The starting design is a nanobody (VHH) modelled against a TetR family transcriptional regulator from Streptosporangiaceae, whose sequence here may cover just one domain. All the effects on binding described below come from structure prediction, and none from an experiment.

Target sequence: MVEDHDPLAWLGALLMTAYEVLGKLMGRLPVPISLPIPEGPDGPDAVEAITRARAALRDQPMDDITRSMIDRMCLEWLTVLDLGAMVRLAGAEEWRLEAMSYGINRCFALAEVVGPRLEE

Starting nanobody: QVQLQESGGGLVQAGGSLRLSCAASGNTSNINFMGWYRQAPGKEREFVAAIGNKGFAAYADSVKGRFTISRDNAKNTVYLQMNSLKPEDTAVYYCASGIPPYWGQGTQVTVSS

Structure prediction before any mutation:
């Protein structure tokens, strides 16, 4: 049965790809922001890292639109993480998994737009 | 419903390469993610690689650097280029689409030492 596999495995992997992409974009800001890479589920606190990065993002000497897109990526990422936590606690309801997939896809869509805007 | 057709499996020597293909047909308008799982005899099905419709990909640690997933959105087709194959890569490879996933029938990959 298709439900005897772990759908969170590939969603979790894609969410980590989105985190790595966000970190690359943060490193290309006018004042680079370091986003530490978690080493699996027990690695550095990604929520704390993104929260600190968002605070530093507000002071960047850059246009408001691009800053807002990066901030939106941060919020989308955190929202997907919370949905994943709820899947673990309350069960893998289909709408939660779908919402996670759309949120990850929005992170990727934002990255595709932001990347060119950060080119020098 | 979505129908998935895998191809490209076969027998290959260790160190060799294979390219798997998976074509999606039917109601394909909302496929955000496609990917590959594999299952060796007596083992649980495991994640191999996944790719979104914007081209961003994720890989299991065991295949990073050796496998590359890619996607042709116009053809609704996903590819898995498998290089530097090892005997432990021997498995049935299943294409998966969406969440919850629709599954293909699987294609056998056998890597001989």
């Amino acid at each position: 049965m298709v439900e005897d596999h772990d759908p969170l495995a590939w969603l979790g992997a894609l969410l980590m790809t989105a985190y790595e992409v966000l970190g690359k974009l943060m490193g290309r800001l006018p004042v680079p922001i370091s986003l530490p890479i978690p080493e699996g589920p027990d690695g550095p606190d990604a929520v704390e890292a993104i929260t600190r990065a968002r605070a530093a993002l507000r002071d960047q000497p850059m246009d408001d639109i691009t800053r807002s897109m990066i901030d939106r990526m941060c919020l989308e990422w955190l929202t997907v993480l919370d949905l994943g936590a709820m899947v673990r606690l309350a069960g893998a309801e289909e709408w939660r998994l779908e919402a996670m997939s759309y949120g990850i896809n929005r992170c990727f869509a934002l990255a595709e737009v932001v990347g060119p805007r950060l080119e020098e | 419903q979505v129908q998935l057709q895998e191809s490209g499996g076969g027998l290959v020597q260790a160190g060799g390469s294979l390219r798997l293909s998976c074509a999606a047909s039917g109601n394909t308008s909302n496929i955000n993610f496609m990917g590959w799982y594999r299952q060796a005899p007596g083992k649980e099905r495991e994640f191999v690689a996944a790719i979104g419709n914007k081209g961003f990909a994720a890989y299991a640690d065991s295949v990073k650097g050796r496998f590359t997933i890619s996607r042709d959105n116009a053809k609704n087709t996903v590819y898995l280029q498998m290089n530097s194959l090892k005997p432990e890569d021997t498995a049935v490879y299943y294409c998966a689409s969406g969440i919850p996933p629709y599954w293909g029938q699987g294609t056998q990959v056998t890597v001989s030492s």

Residues are numbered sequentially along each chain, without an antibody numbering scheme. The nanobody lies across a largely helical surface, using both its CDR loops and its framework. Its F33, in CDR1, sits among target L14, S101, I104, N105 and F108, while CDR2 stretches from target W10 to E112. Binder Y37, F47, A50, A96 and I99 surround target W10, and binder Y37, P101 and W103 meet target H5 near the N-terminus.

Each design is compared with the parent sequence, meaning the best one so far.

## Design 1: position 57

Changing A to L at position 57, in CDR2, is predicted to diminish binding greatly. The parent's A57 hydrogen bonds to target T17 through its backbone, whereas the variant cannot be placed reliably on the target. Leucine has the same backbone groups, so its extra bulk may be what disturbs this close approach.

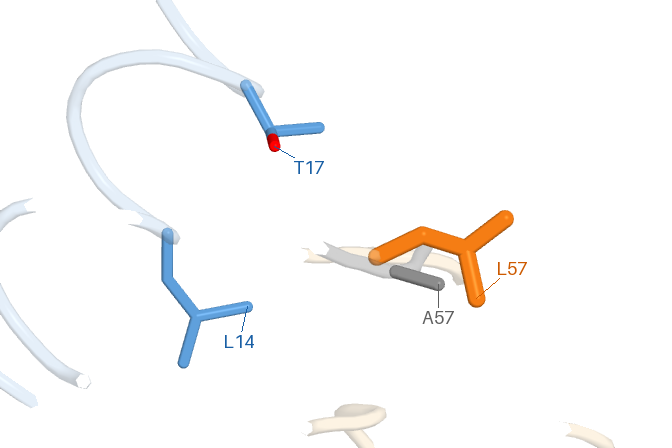
A to L at position 57, overlaid on the parent's pose near target L14 and T17, with the old side chain gray, the new one orange and target residues blue. In every panel, a dashed line is a polar contact in that particular model; the text goes by what most predictions agree on, which may be fewer bonds.

## Design 2: positions 35, 56 and 101

This design combines G to I at position 35, F to V at position 56 and P to S at position 101. Predicted binding diminishes sharply, and no dependable pose emerges. In the parent, G35 grazes target W10, F56 covers target V21 and F108, and P101 meets target H5. Isoleucine could crowd the tryptophan and valine could leave a hydrophobic patch uncovered, but the effects cannot be separated.

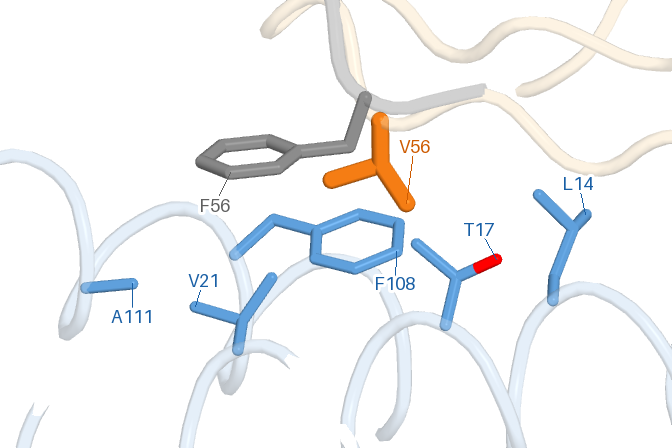
F to V at position 56, overlaid on the parent's pose, with target L14, T17, V21, F108 and A111.

## Design 3: position 33

With F to H at position 33, binding is predicted to diminish steeply. The parent's F33 nestles against target L14, I104 and F108, as well as the polar S101 and N105. Histidine keeps a flat ring, yet the arrangement of the complex becomes uncertain. A smaller ring whose nitrogens need hydrogen bond partners probably suits this largely hydrophobic site poorly.

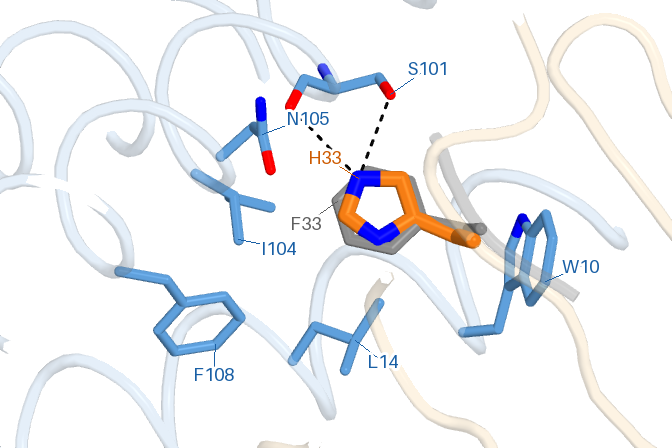
F to H at position 33, among target W10, L14, S101, I104, N105 and F108.

## Design 4: position 57

Substituting A to R at position 57 is predicted to diminish binding severely. As with leucine, the model finds no reliable placement. The two replacements differ in charge but are both much larger than alanine, which suggests there is little room where the binder's backbone meets target T17.

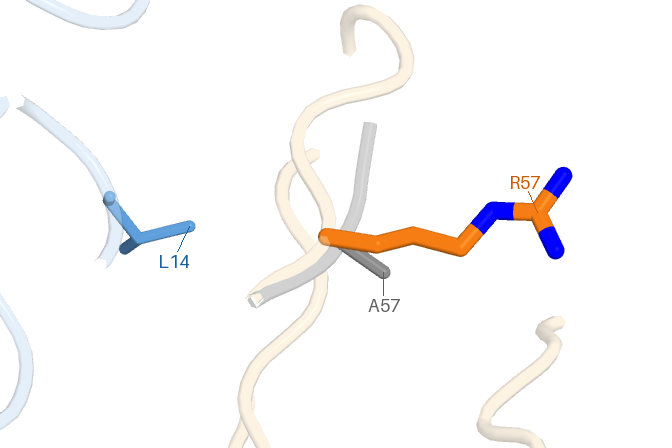
A to R at position 57, overlaid on the parent's pose beside target L14.

## Design 5: positions 30, 56 and 99

Here the substitutions are N to Y at position 30, F to A at position 56 and I to L at position 99. Together they are expected to diminish binding greatly, and they leave the pose unresolved. The parent's N30 has no stable contact, and its I99 lies against target W10, L11 and L97. Removing the ring that covers target V21 and F108 from position 56 is a plausible cause, though the other two changes may contribute.

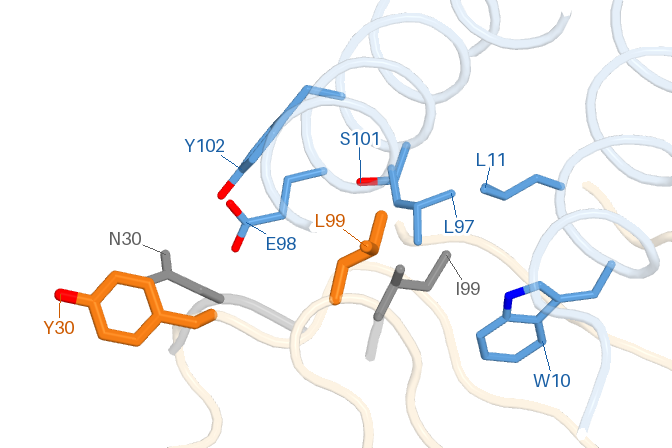
I to L at position 99 and N to Y at position 30, overlaid on the parent's pose, with target W10, L11, L97, E98, S101 and Y102.

## Design 6: positions 52, 54 and 56

Three CDR2 substitutions come together: G to H at position 52, K to A at position 54 and F to Y at position 56. They are predicted to boost binding greatly.

Where glycine made no lasting contact, H52 hydrogen bonds to target N105 and leans against target F108. A54 gives up lysine's contact with target A109 and its salt bridge to target E112, though it still touches that glutamate. Y56 keeps the contacts with target V21 and F108 and adds a hydrogen bond to E112. Binder I99 also reaches target S101. Rings with polar groups seem well suited to a hydrophobic patch with a polar rim, although no single substitution can be credited. All three enter the parent sequence.

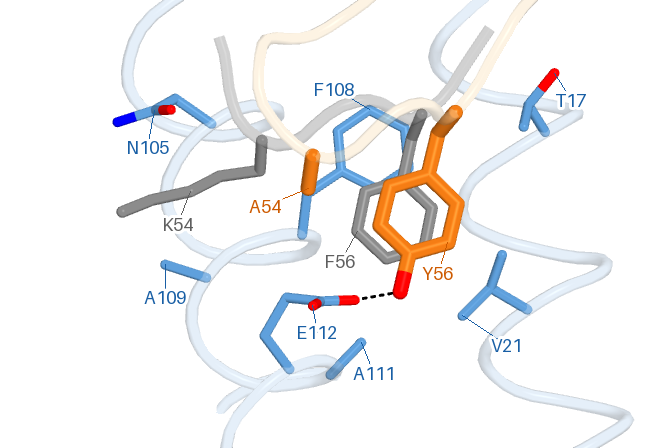
F to Y at position 56 and K to A at position 54, with target residues including V21, F108, A109 and E112.

## Design 7: positions 33, 56 and 96

Combining F to I at position 33, Y to F at position 56 and A to N at position 96 is predicted to diminish binding markedly. No trustworthy pose results. The binder loses the ring beside target L14 and I104 and the hydroxyl that can bond to target E112, and it gains a polar amide next to target W10. The starting design is placed with F56, so that reversion alone seems an unlikely explanation.

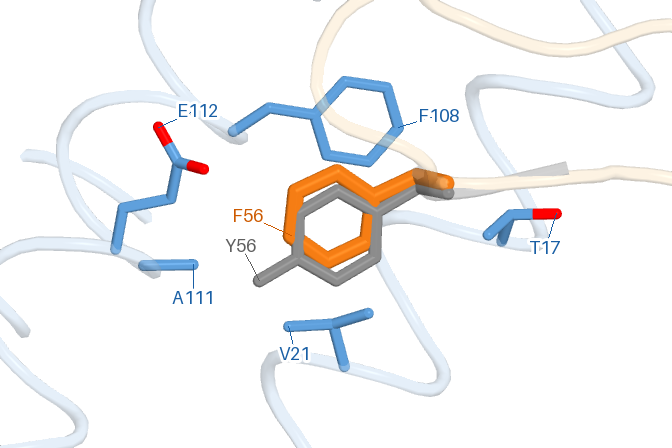
Y to F at position 56, with target T17, V21, F108, A111 and E112.

## Design 8: position 58

A to V at position 58 is predicted to diminish binding substantially. The parent's A58 rests against target A13 and L14, but with valine the model cannot settle on a binding geometry. Both residues are hydrophobic, so the likely problem is fitting a branched side chain so close to the helix.

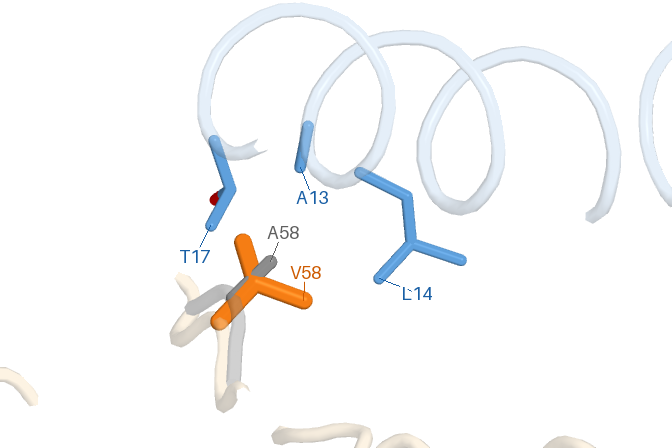
A to V at position 58, facing target A13, L14 and T17.

## Design 9: positions 56, 59 and 98

This design carries Y to Q at position 56, Y to H at position 59 and G to I at position 98. Computed binding diminishes greatly, with no reliable placement. Glutamine can hydrogen bond but lacks a ring to lay over target V21 and F108. Isoleucine adds bulk where binder G98 brushes target W10, while binder Y59 has no regular contact to lose. Which change matters most is unclear.

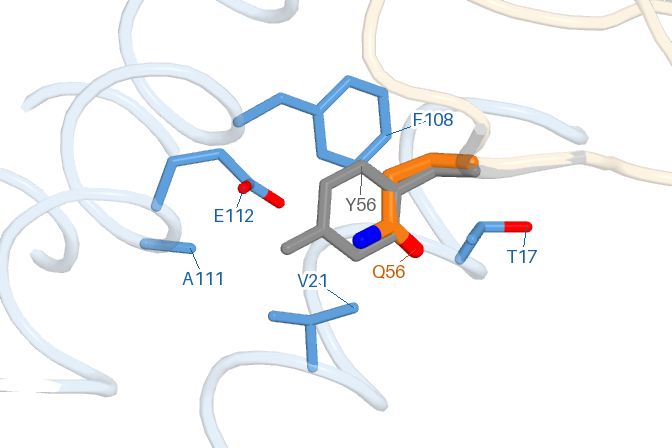
Y to Q at position 56, near target T17, V21, F108, A111 and E112.

## Design 10: positions 50 and 56

Pairing A to S at position 50 with Y to D at position 56 is predicted to diminish binding heavily. The pose is again uncertain. Serine brings a hydroxyl to alanine's nonpolar contact with target W10 and L14, and aspartate replaces a ring with a negative charge near target E112. Either mismatch could be responsible.

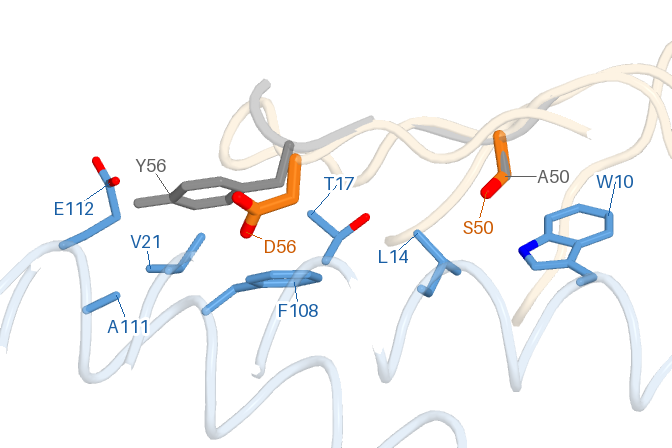
Y to D at position 56 and A to S at position 50, overlaid on the parent's pose, with target residues including W10, L14, F108 and E112.

## Design 11: position 99

Changing I to T at position 99, in CDR3, is predicted to boost binding. The parent's isoleucine touches target L11, L97 and S101. Threonine keeps the two leucine contacts, loses the one with S101 and forms a hydrogen bond to target W10. A smaller branched residue with both a methyl and a hydroxyl may better suit this partly polar site. T99 joins the parent sequence.

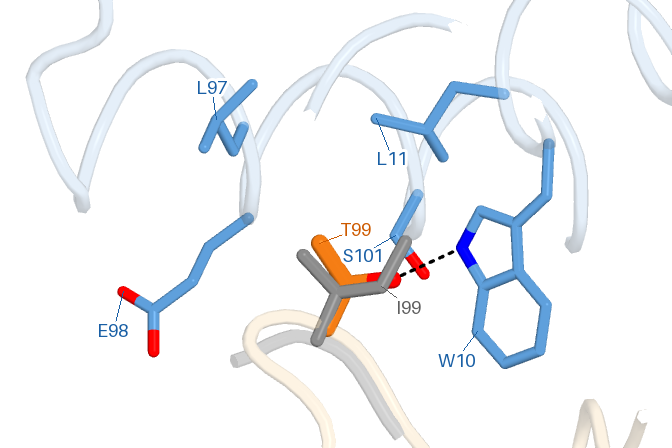
I to T at position 99, with target W10, L11, L97, E98 and S101.

## Design 12: position 30

Predicted binding is essentially unchanged by N to G at position 30. Neither residue maintains a contact with the target, consistent with this CDR1 position lying outside the interface. The parent sequence keeps N30.

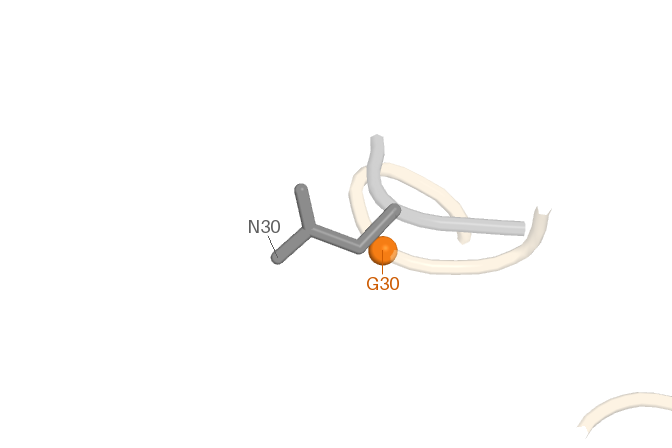
N to G at position 30, with no target residue close enough to draw.

## Design 13: position 56

On its own, Y to S at position 56 is predicted to diminish binding drastically. The model no longer places the nanobody with any certainty. Serine retains a hydroxyl, but is probably too short to cover target V21 and F108 or reach target E112. This isolated change supports the idea that position 56 needs a large ring.

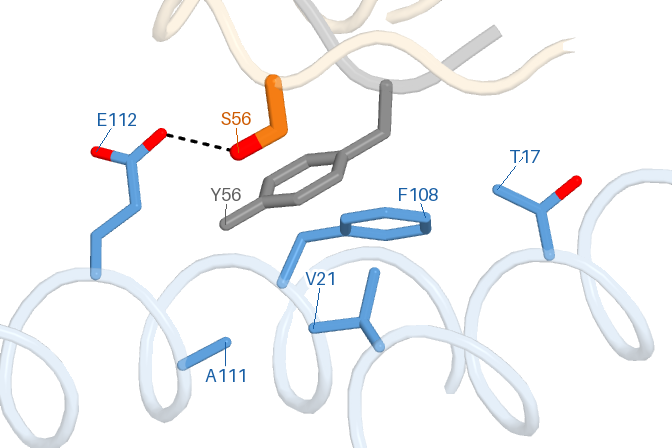
Y to S at position 56, with target T17, V21, F108, A111 and E112.

## Design 14: positions 53 and 101

Together, N to R at position 53 and P to N at position 101 are predicted to boost binding. Position 53 makes no consistent contact before or after. P101 has no stable contact in the current parent, and N101 only skims target E94.

More happens elsewhere: binder N32 gains a hydrogen bond to target N105, binder Y37 gains one to the backbone of target D6, and binder R45 meets target V2. Binder P100 loses its contact with target E94. Removing a proline might let CDR3 and the framework settle differently, but the substituted residues' own contacts do not explain the gain. Both substitutions pass into the parent sequence.

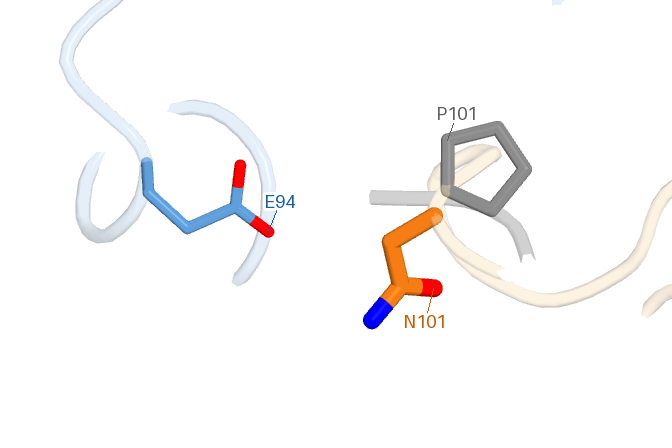
P to N at position 101, beside target E94.

## Design 15: positions 99 and 101

T to S at position 99 with N to R at position 101 leaves predicted binding about level. In this parent, T99 touches target L97 and E98, and its earlier hydrogen bond to W10 is no longer evident. Serine keeps only the L97 contact. R101 forms salt bridges with target E94 and E98, but the hydrogen bonds from binder N32 and Y37 disappear, as does binder R45's contact with target H5. These gains and losses may cancel, and the parent sequence stays as it is.

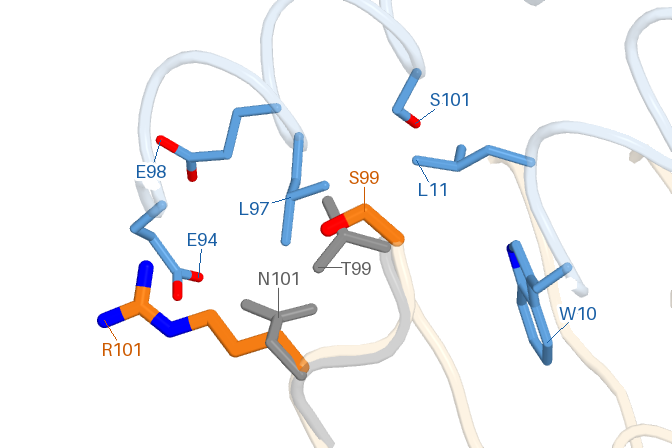
T to S at position 99 and N to R at position 101, with target residues including W10, E94, L97 and E98.

## Design 16: positions 32, 33 and 56

The substitutions N to P at position 32, F to S at position 33 and Y to V at position 56 are predicted to diminish binding greatly. P32 loses the hydrogen bond to target N105 and only brushes that residue and S101. S33 retains target W10 but relinquishes L14, I104, N105 and F108. V56 touches target T17 and F108 while losing V21 and E112. Binder H52 gains some packing with target N105, and binder R45 loses target V2. Removing two rings probably hollows out the interface, though the proline may share the blame.

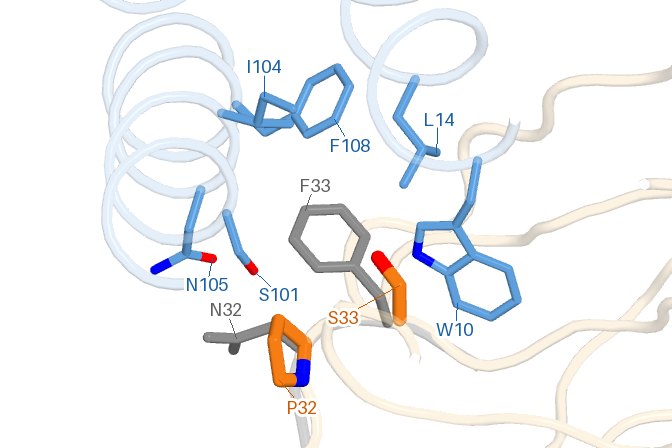
F to S at position 33 and N to P at position 32, with target W10, L14, S101, I104, N105 and F108.

## What the target favors

Design 14 is the best overall. It carries H52, R53, A54, Y56, T99 and N101, has a confidently modelled interface, and is predicted to bind far better than the starting design.

Final nanobody: QVQLQESGGGLVQAGGSLRLSCAASGNTSNINFMGWYRQAPGKEREFVAAIHRAGYAAYADSVKGRFTISRDNAKNTVYLQMNSLKPEDTAVYYCASGTPNYWGQGTQVTVSS

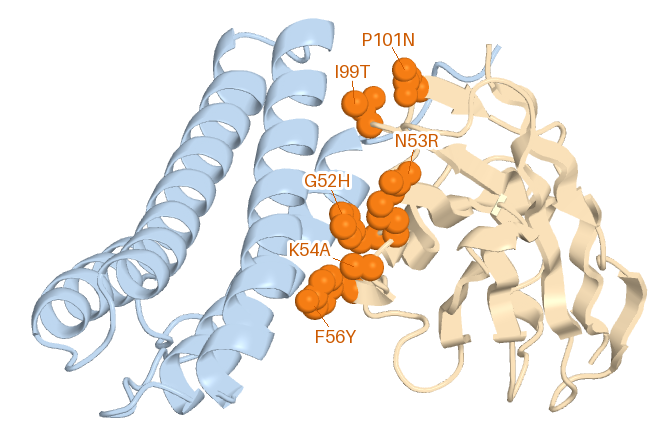
The final complex, with the target pale blue, the binder pale orange and the side chains that differ from the start as orange spheres.

The predictions favor a binder that covers the target's hydrophobic surface with aromatic rings: phenylalanine at position 33 against L14, I104 and F108, and tyrosine at position 56 over V21 and F108. Around these they favor hydrogen bonds, from binder N32 and H52 to target N105 and from binder Y56 to target E112. Target W10 remains enclosed by binder residues including Y37, F47, A50 and A96, while the framework holds the target's N-terminal loop. At position 99, threonine is preferred to isoleucine.

Positions 57 and 58 appear to need a side chain as small as alanine. The predictions argue against adding bulk there, putting histidine at position 33 or shrinking position 56. Salt bridges seem less decisive, since the one from binder K54 is lost in an improved design and those from R101 come with no net gain.